User: The target is a cystatin domain-containing protein from Pseudo-nitzschia.

Target sequence: MVITGGHSESKRVIPPQIQELANRIKPQLDERYGGGDDDDGDAGQGNSSNNFGGVVYEVLEYRQQVVAGMVYHFKIRFGEAVDDCLHVKVFQPLPHTGEGPTIMAHQRATLQDPLKIL

Starting binder sequence: SPSPEAAAGLGAELMDVLERYSPAEARREFDRVIRKYEGSITDEQRRAFTEFFESAVEVLEDLS

Structure prediction before any mutation:
């Protein structure tokens, strides 16, 4: 009674290829979540809203679902704050398409939030 | 020689294997299926399908 297309449990051991896939979607996250991706100088600019876009970008957990391709859910840390975390849903088409991964959904979360199916 | 139709056929056949077989049987079927397409896909495609299949079987094992 194995169901093709069920979601795996969260995994905390992150193989290099999983981190690399998350790295490939980062430009899309920059665009969708980063908001103002202008990198003009901001000395004296008060109250930045979040730390996304810094050097921290680390997959903490992931889950997978087999479809015609793979659906991934990522828990990604992007800063030091407890809520510098994203849950991101990603679709990777089958290899013959030649297409890369795309973001289907994202949600801000905390380090303590379990990785949710979006 | 490589063809887009062959690569799409391989993708469809691998999905059928994942739906029909247990993980252990699916691994044996993967070897048979990939050999069938060997002359019709690039080395890059072969590696990508292999990585996909290994991930997919691991997910299915976790669900069983």
């Amino acid at each position: 009674m194995v169901i093709t297309g069920g979601h795996s449990e969260s995994k905390r051991v992150i193989p290099p290829q999983i981190q690399e896939l998350a790295n490939r979607i980062k430009p899309q996250l920059d665009e969708r979540y980063g908001g103002g991706d202008d990198d003009d100088g901001d000395a004296g600019q008060g109250n930045s809203s979040n730390n996304f876009g810094g050097v921290v970008y680390e997959v903490l957990e992931y889950r997978q679902q087999v479809v015609a391709g793979m659906v991934y859910h990522f828990k990604i840390r992007f800063g030091e704050a407890v809520d510098d975390c994203l849950h991101v849903k990603v679709f990777q088409p089958l290899p013959h398409t030649g297409e890369g991964p795309t973001i289907m959904a994202h949600q801000r979360a905390t380090l303590q939030d379990p990785l949710k199916i979006l | 020689s490589p063809s887009p139709e062959a690569a799409a056929g391989l993708g469809a056949e691998l999905m059928d294997v994942l739906e029909r077989y247990s993980p252990a049987e699916a691994r044996r079927e993967f070897d048979r299926v990939i050999r069938k397409y060997e002359g019709s896909i690039t080395d890059e495609q072969r590696r990508a399908f292999t990585e996909f299949f290994e991930s997919a079987v691991e997910v299915l094992e976790d669900l069983s």

Expert: None of these binders has been made or tested; all structures and binding effects are predictions.

User: What does A7D/V59T do to the binder?

Expert: This pair is predicted to be very harmful. In the starting binder, A7 in helix 1 rests against target H96, and V59 in helix 3 against target Q64 and V66. With both made polar, the candidate has no reliable bound position. Weaker nonpolar packing may be the cause, at either site or both.

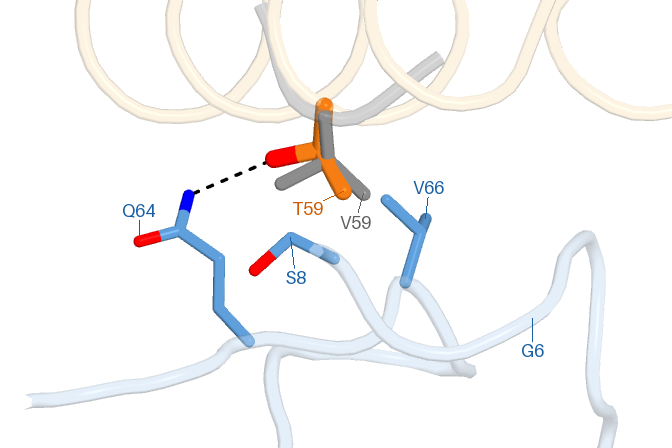
V59T near target Q64 and V66, with the old side chain gray, the new one orange and target residues blue. In every panel, a dashed line is a polar contact in that particular model; some don't hold up in repeat predictions, and the text doesn't count them.

User: How about A56Y, in helix 3?

Expert: It is predicted to be strongly harmful. The binder's small A56 lies against target V66, and with tyrosine there no dependable complex emerges. The ring probably needs more room than this spot offers.

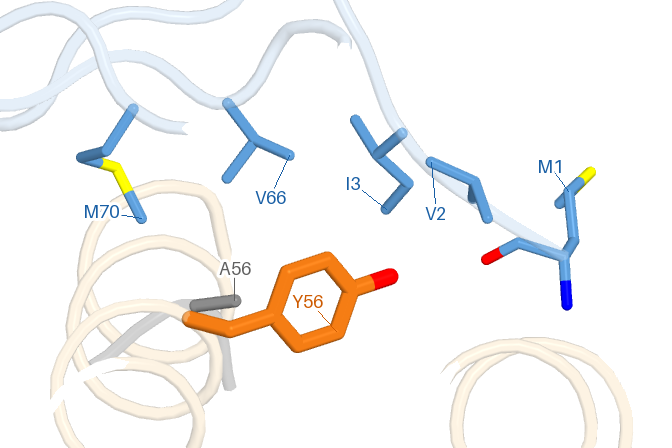
A56Y with target V66, M70 and residues M1 to I3.

User: And D62Y, near the end of that helix?

Expert: That mutation is predicted to be harmful. Binder D62 forms a salt bridge with target K11, whereas the uncharged tyrosine leans on target S8 and E9. Either the lost charge pairing or the added bulk could be responsible.

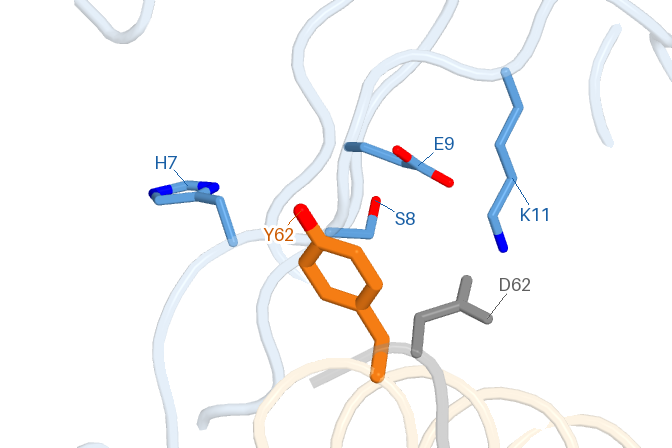
D62Y beside target S8, E9 and K11.

User: What happens with M15F, in helix 1?

Expert: The predicted effect is very harmful. Binder M15 fits against target V67, A68 and L94, but the phenylalanine candidate cannot be placed with confidence. A flexible methionine may follow this nonpolar surface in a way that a rigid ring cannot.

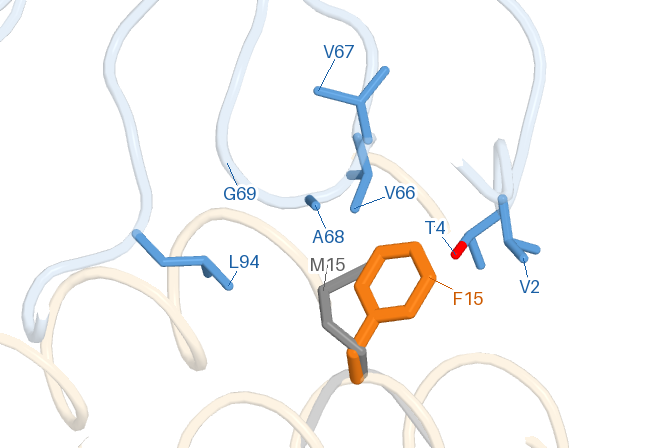
M15F among target V66, V67, A68 and L94.

User: What about S55F, in helix 3?

Expert: It is predicted to be harmless, with no real gain, so the parent sequence stays the same. Binder S55 only grazes target Q64 and M70. Phenylalanine reaches target I18, and binder E51 comes to touch target Q17, but the added contacts bring no evident benefit.

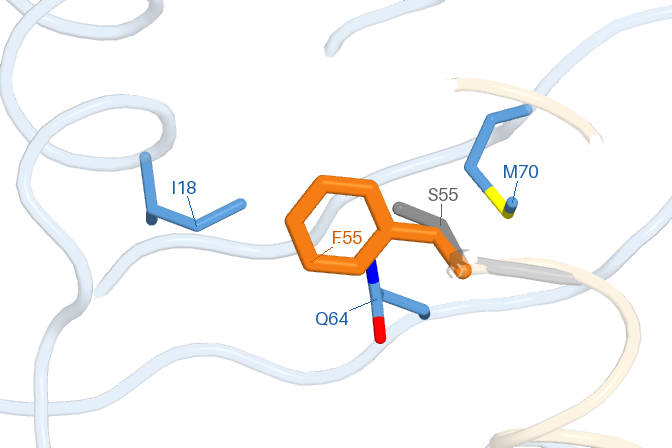
S55F with target I18, Q64 and M70.

User: How does A48I fare, earlier in that helix?

Expert: This candidate is predicted to be very harmful. Alanine and isoleucine both sit against target P95, so the contacts alone do not explain it. Possibly the branched side chain holds the helix too far from the target loop.

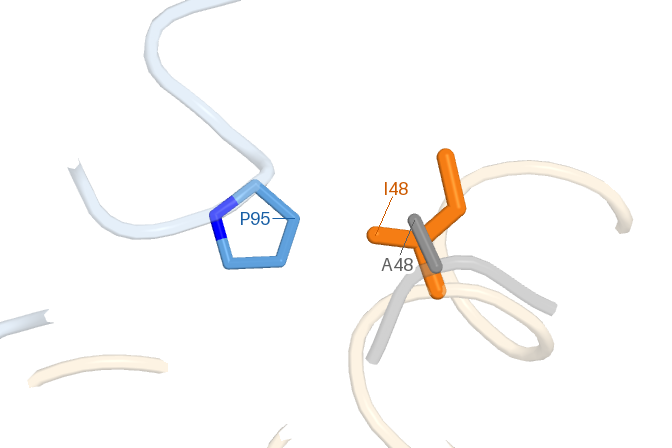
A48I next to target P95.

User: What does D62A do?

Expert: Its predicted effect is neutral, and it is not carried forward. The salt bridge to target K11 disappears, and alanine finds no lasting contact in its place. The bridge therefore looks dispensable, which suggests that D62Y suffers from the tyrosine itself more than from the lost charge.

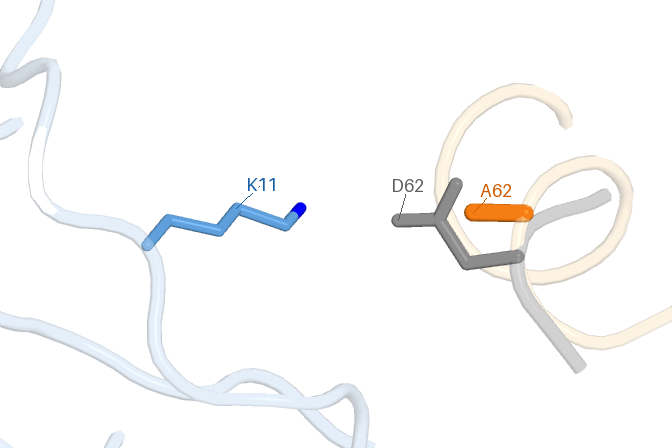
D62A near target K11.

User: What about F49Y/F52R, both in helix 3?

Expert: Together they are predicted to be severely harmful. Binder F49 lies against target P95 and H96, while binder F52 covers target G69, M70 and L94. The candidate has no trustworthy binding arrangement. A charged arginine on that largely nonpolar patch is a plausible cause, though the tyrosine may contribute.

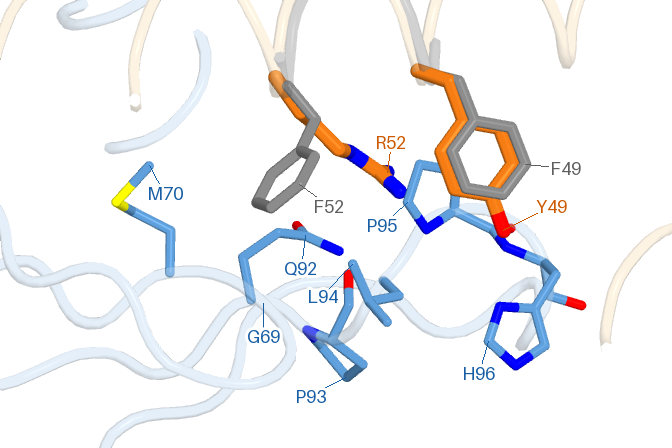
F49Y/F52R overlaid on the parent's pose, with target G69, M70 and L94 to H96.

User: And F52W alone?

Expert: This mutation is predicted to be helpful, and the candidate becomes the parent sequence. Tryptophan keeps the contacts with target G69 and L94, gives up target M70, and hydrogen-bonds to the G69 backbone. Its indole offers both an aromatic face and an NH donor, which may suit nonpolar surface beside exposed backbone. The gain comes even though binder A8 loses target H96 and binder M15 loses target L94.

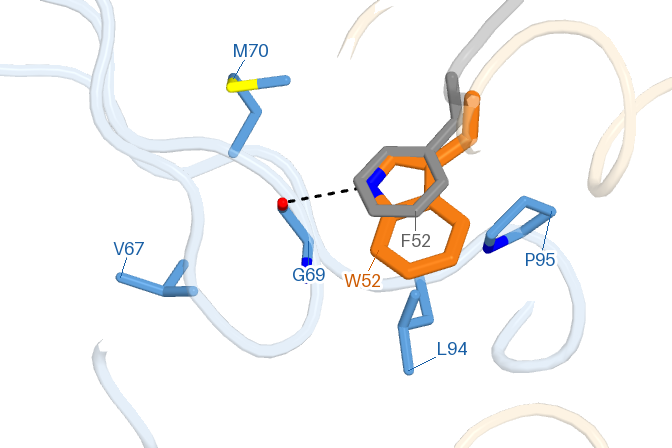
F52W with target G69, M70, L94 and P95.

User: On that parent, what does G11F/A56N do?

Expert: A very harmful effect is predicted. Binder G11, in helix 1, only brushes target L94, and binder A56 meets target V66. Enlarging both leaves no well-defined complex. Crowding would agree with A56Y, but the two mutations cannot be judged separately.

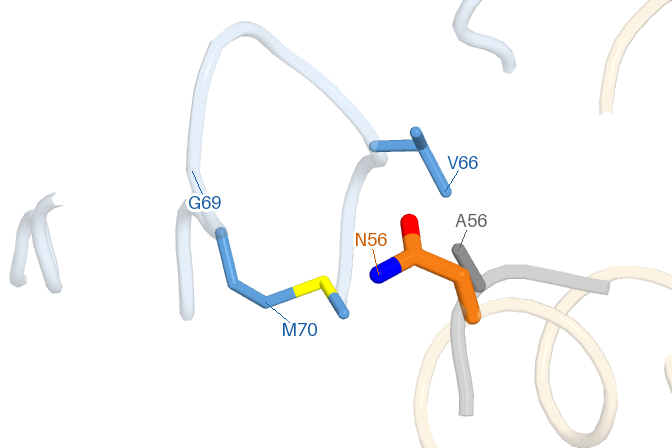
A56N near target V66, G69 and M70.

User: How about A7V?

Expert: It is predicted to be harmful. Valine touches target H96 just as alanine does, so the contacts give no clear reason. Valine is generally less comfortable in a helix, which might matter here.

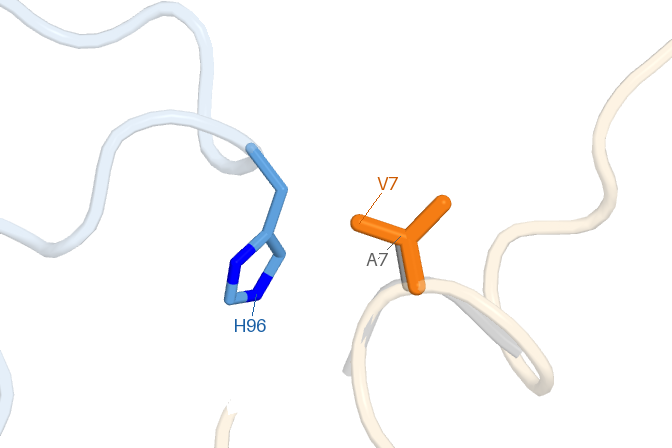
A7V beside target H96.

User: What comes of F49D?

Expert: It is predicted to be helpful and joins F52W in the parent sequence. Where phenylalanine lies against target P95 and H96, aspartate keeps the packing with P95, and binder A8 and Q45 now meet H96. A smaller, polar side chain may let the histidine settle between the binder's helices.

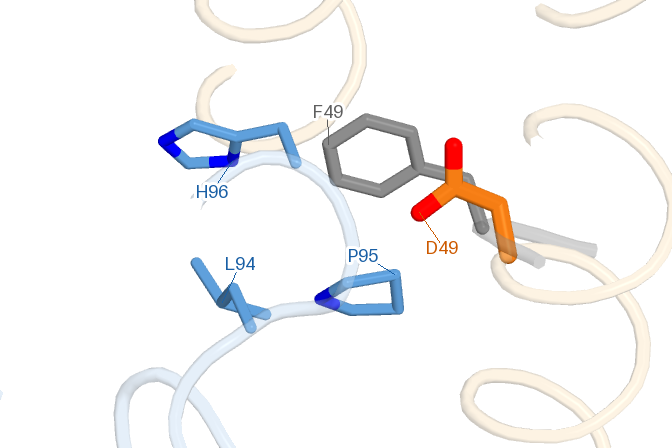
F49D with target L94, P95 and H96.

User: And A8V, in helix 1?

Expert: This one is predicted to be harmless but no improvement, so binder A8 stays. Both side chains contact target H96, and the extra bulk seems merely tolerated.

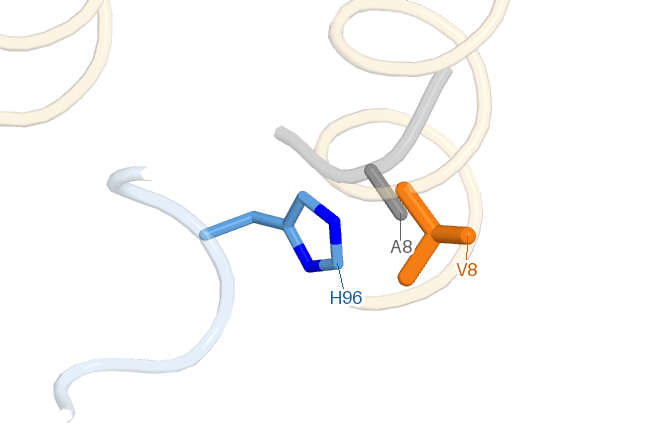
A8V next to target H96.

User: What does E19F/D62E do?

Expert: The pair is predicted to be helpful, and both mutations enter the parent sequence. In helix 1, binder E19 touches target T4, while phenylalanine reaches target V66 as well. Binder E62 preserves the salt bridge to target K11. Better nonpolar coverage by F19 is a reasonable explanation, although neither mutation appears alone.

Contacts also shift around target H96: binder L10 now lies against it, binder A7 and Q45 gain backbone-mediated hydrogen bonds with it, and binder A8 lets go. Binder D49 loses its packing with target P95, as does binder L60 with target T4.

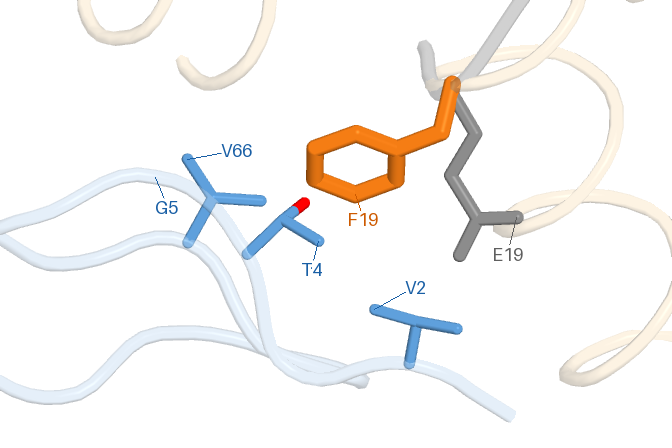
E19F among target V2, T4, G5 and V66.

User: How does A7D/L10M fare, in helix 1?

Expert: It is predicted to be harmful. Binder D7 keeps the backbone hydrogen bond with target H96 and adds packing against H96 and T97. Binder M10 touches H96 as leucine does, and binder D49 regains target P95. These contacts do not account for the setback.

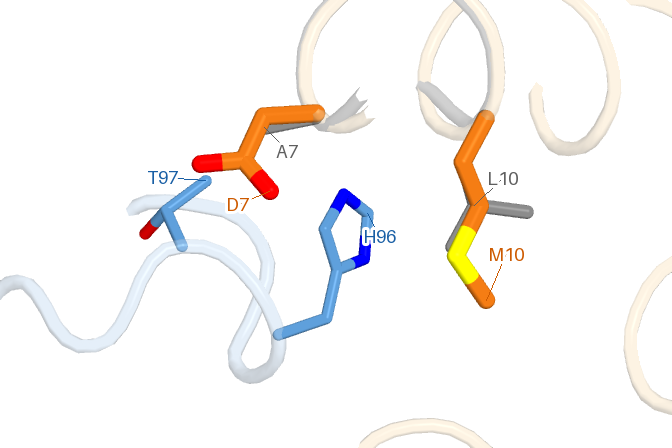
A7D/L10M beside target H96 and T97.

User: What about A56M?

Expert: Methionine here is predicted to be very harmful. Binder A56 sits against target V66, and replacing it leaves the binding position uncertain. Since aromatic, polar and flexible nonpolar replacements all appear in much poorer candidates, size is the likeliest common problem.

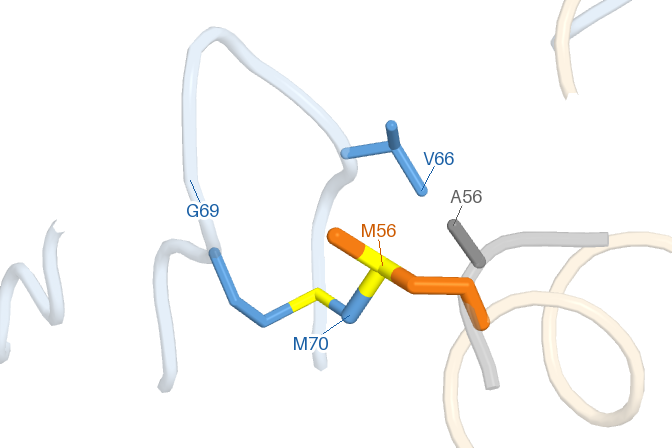
A56M with target V66, G69 and M70.

User: And L10K/A48D?

Expert: That combination is predicted to be strongly harmful. Binder K10 hardly reaches target H96, which leucine lies against, while binder D48 stays on target P95. Binder Q45 and D49 lose their hydrogen bonds to the H96 backbone, and Q45 its packing there too. New contacts from binder A7 to target H96 and binder M15 to target L94 do not compensate. As with A48I, a larger residue at 48 may disturb the fit, though the lysine could share the blame.

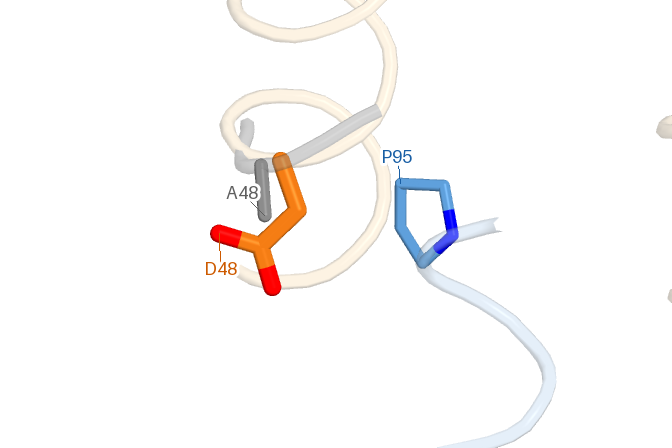
A48D beside target P95.

User: What happens with the reversal W52F?

Expert: It is predicted to be harmless, with little change either way, and the parent sequence keeps W52. Phenylalanine retains the packing against target G69, L94 and P95 without the hydrogen bond to G69. Tryptophan's earlier advantage thus seems to depend on the surrounding sequence, with aromatic packing the steadier requirement.

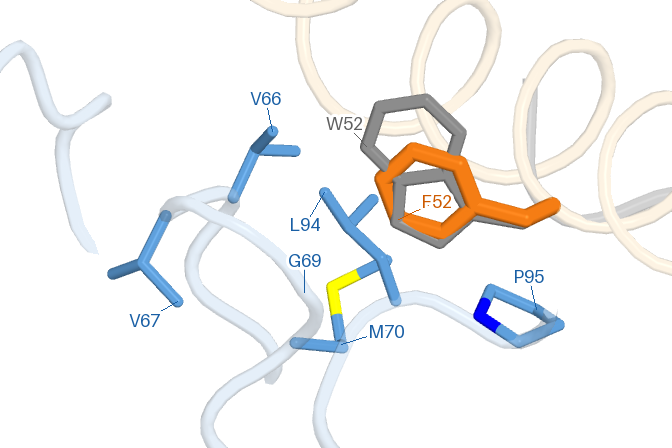
W52F with target G69, L94 and P95.

User: What does D49M/W52Q do?

Expert: The prediction is that it is very harmful. In the parent, binder D49 hydrogen-bonds to the backbone and side chain of target H96, while binder W52 bonds to target G69 and covers L94 and P95. The candidate has no convincing docked arrangement. Methionine cannot reproduce aspartate's hydrogen bonds and glutamine lacks an aromatic face, so either loss could matter.

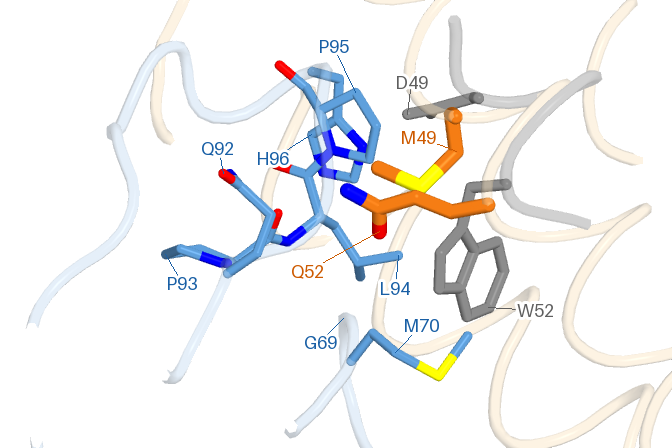
D49M/W52Q overlaid on the parent's pose, with target G69 and L94 to H96.

User: Which design is best overall?

Expert: The binder carrying E19F/F49D/F52W/D62E is predicted to be far better than the start, and its interface is modelled with confidence.

Final sequence: SPSPEAAAGLGAELMDVLFRYSPAEARREFDRVIRKYEGSITDEQRRADTEWFESAVEVLEELS

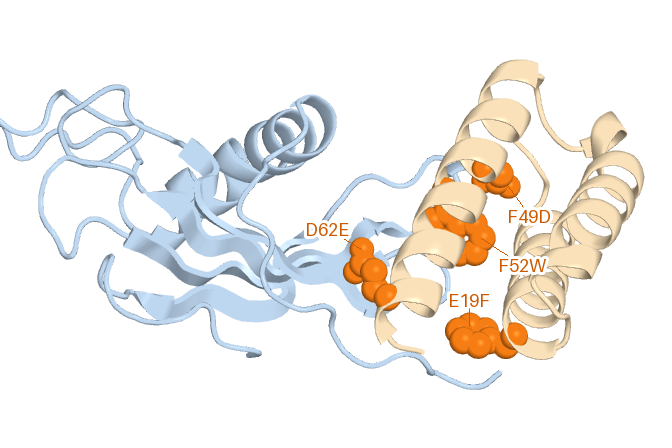
The final complex, with the target pale blue, the binder pale orange and the E19F/F49D/F52W/D62E side chains as orange spheres.

User: What does this target want from a binder?

Expert: The predictions favor nonpolar coverage of target V66 to G69 and L94. That means an aromatic residue at binder position 52, flexible methionine at 15, and support from F19, V59 and L60. Around target H96 they favor hydrogen-bonding side chains at binder 45 and 49, with A7 and L10 alongside. Binder 48 and 56 do best as alanine, facing target P95 and V66.

Binder positions 8 and 55 look more tolerant, and the salt bridge from 62 to target K11 appears optional. The predictions argue against enlarging binder 7, 48 or 56, and against phenylalanine at 15 or tyrosine at 62. They also disfavor a polar, nonaromatic residue at 52, though that evidence comes only from paired mutations.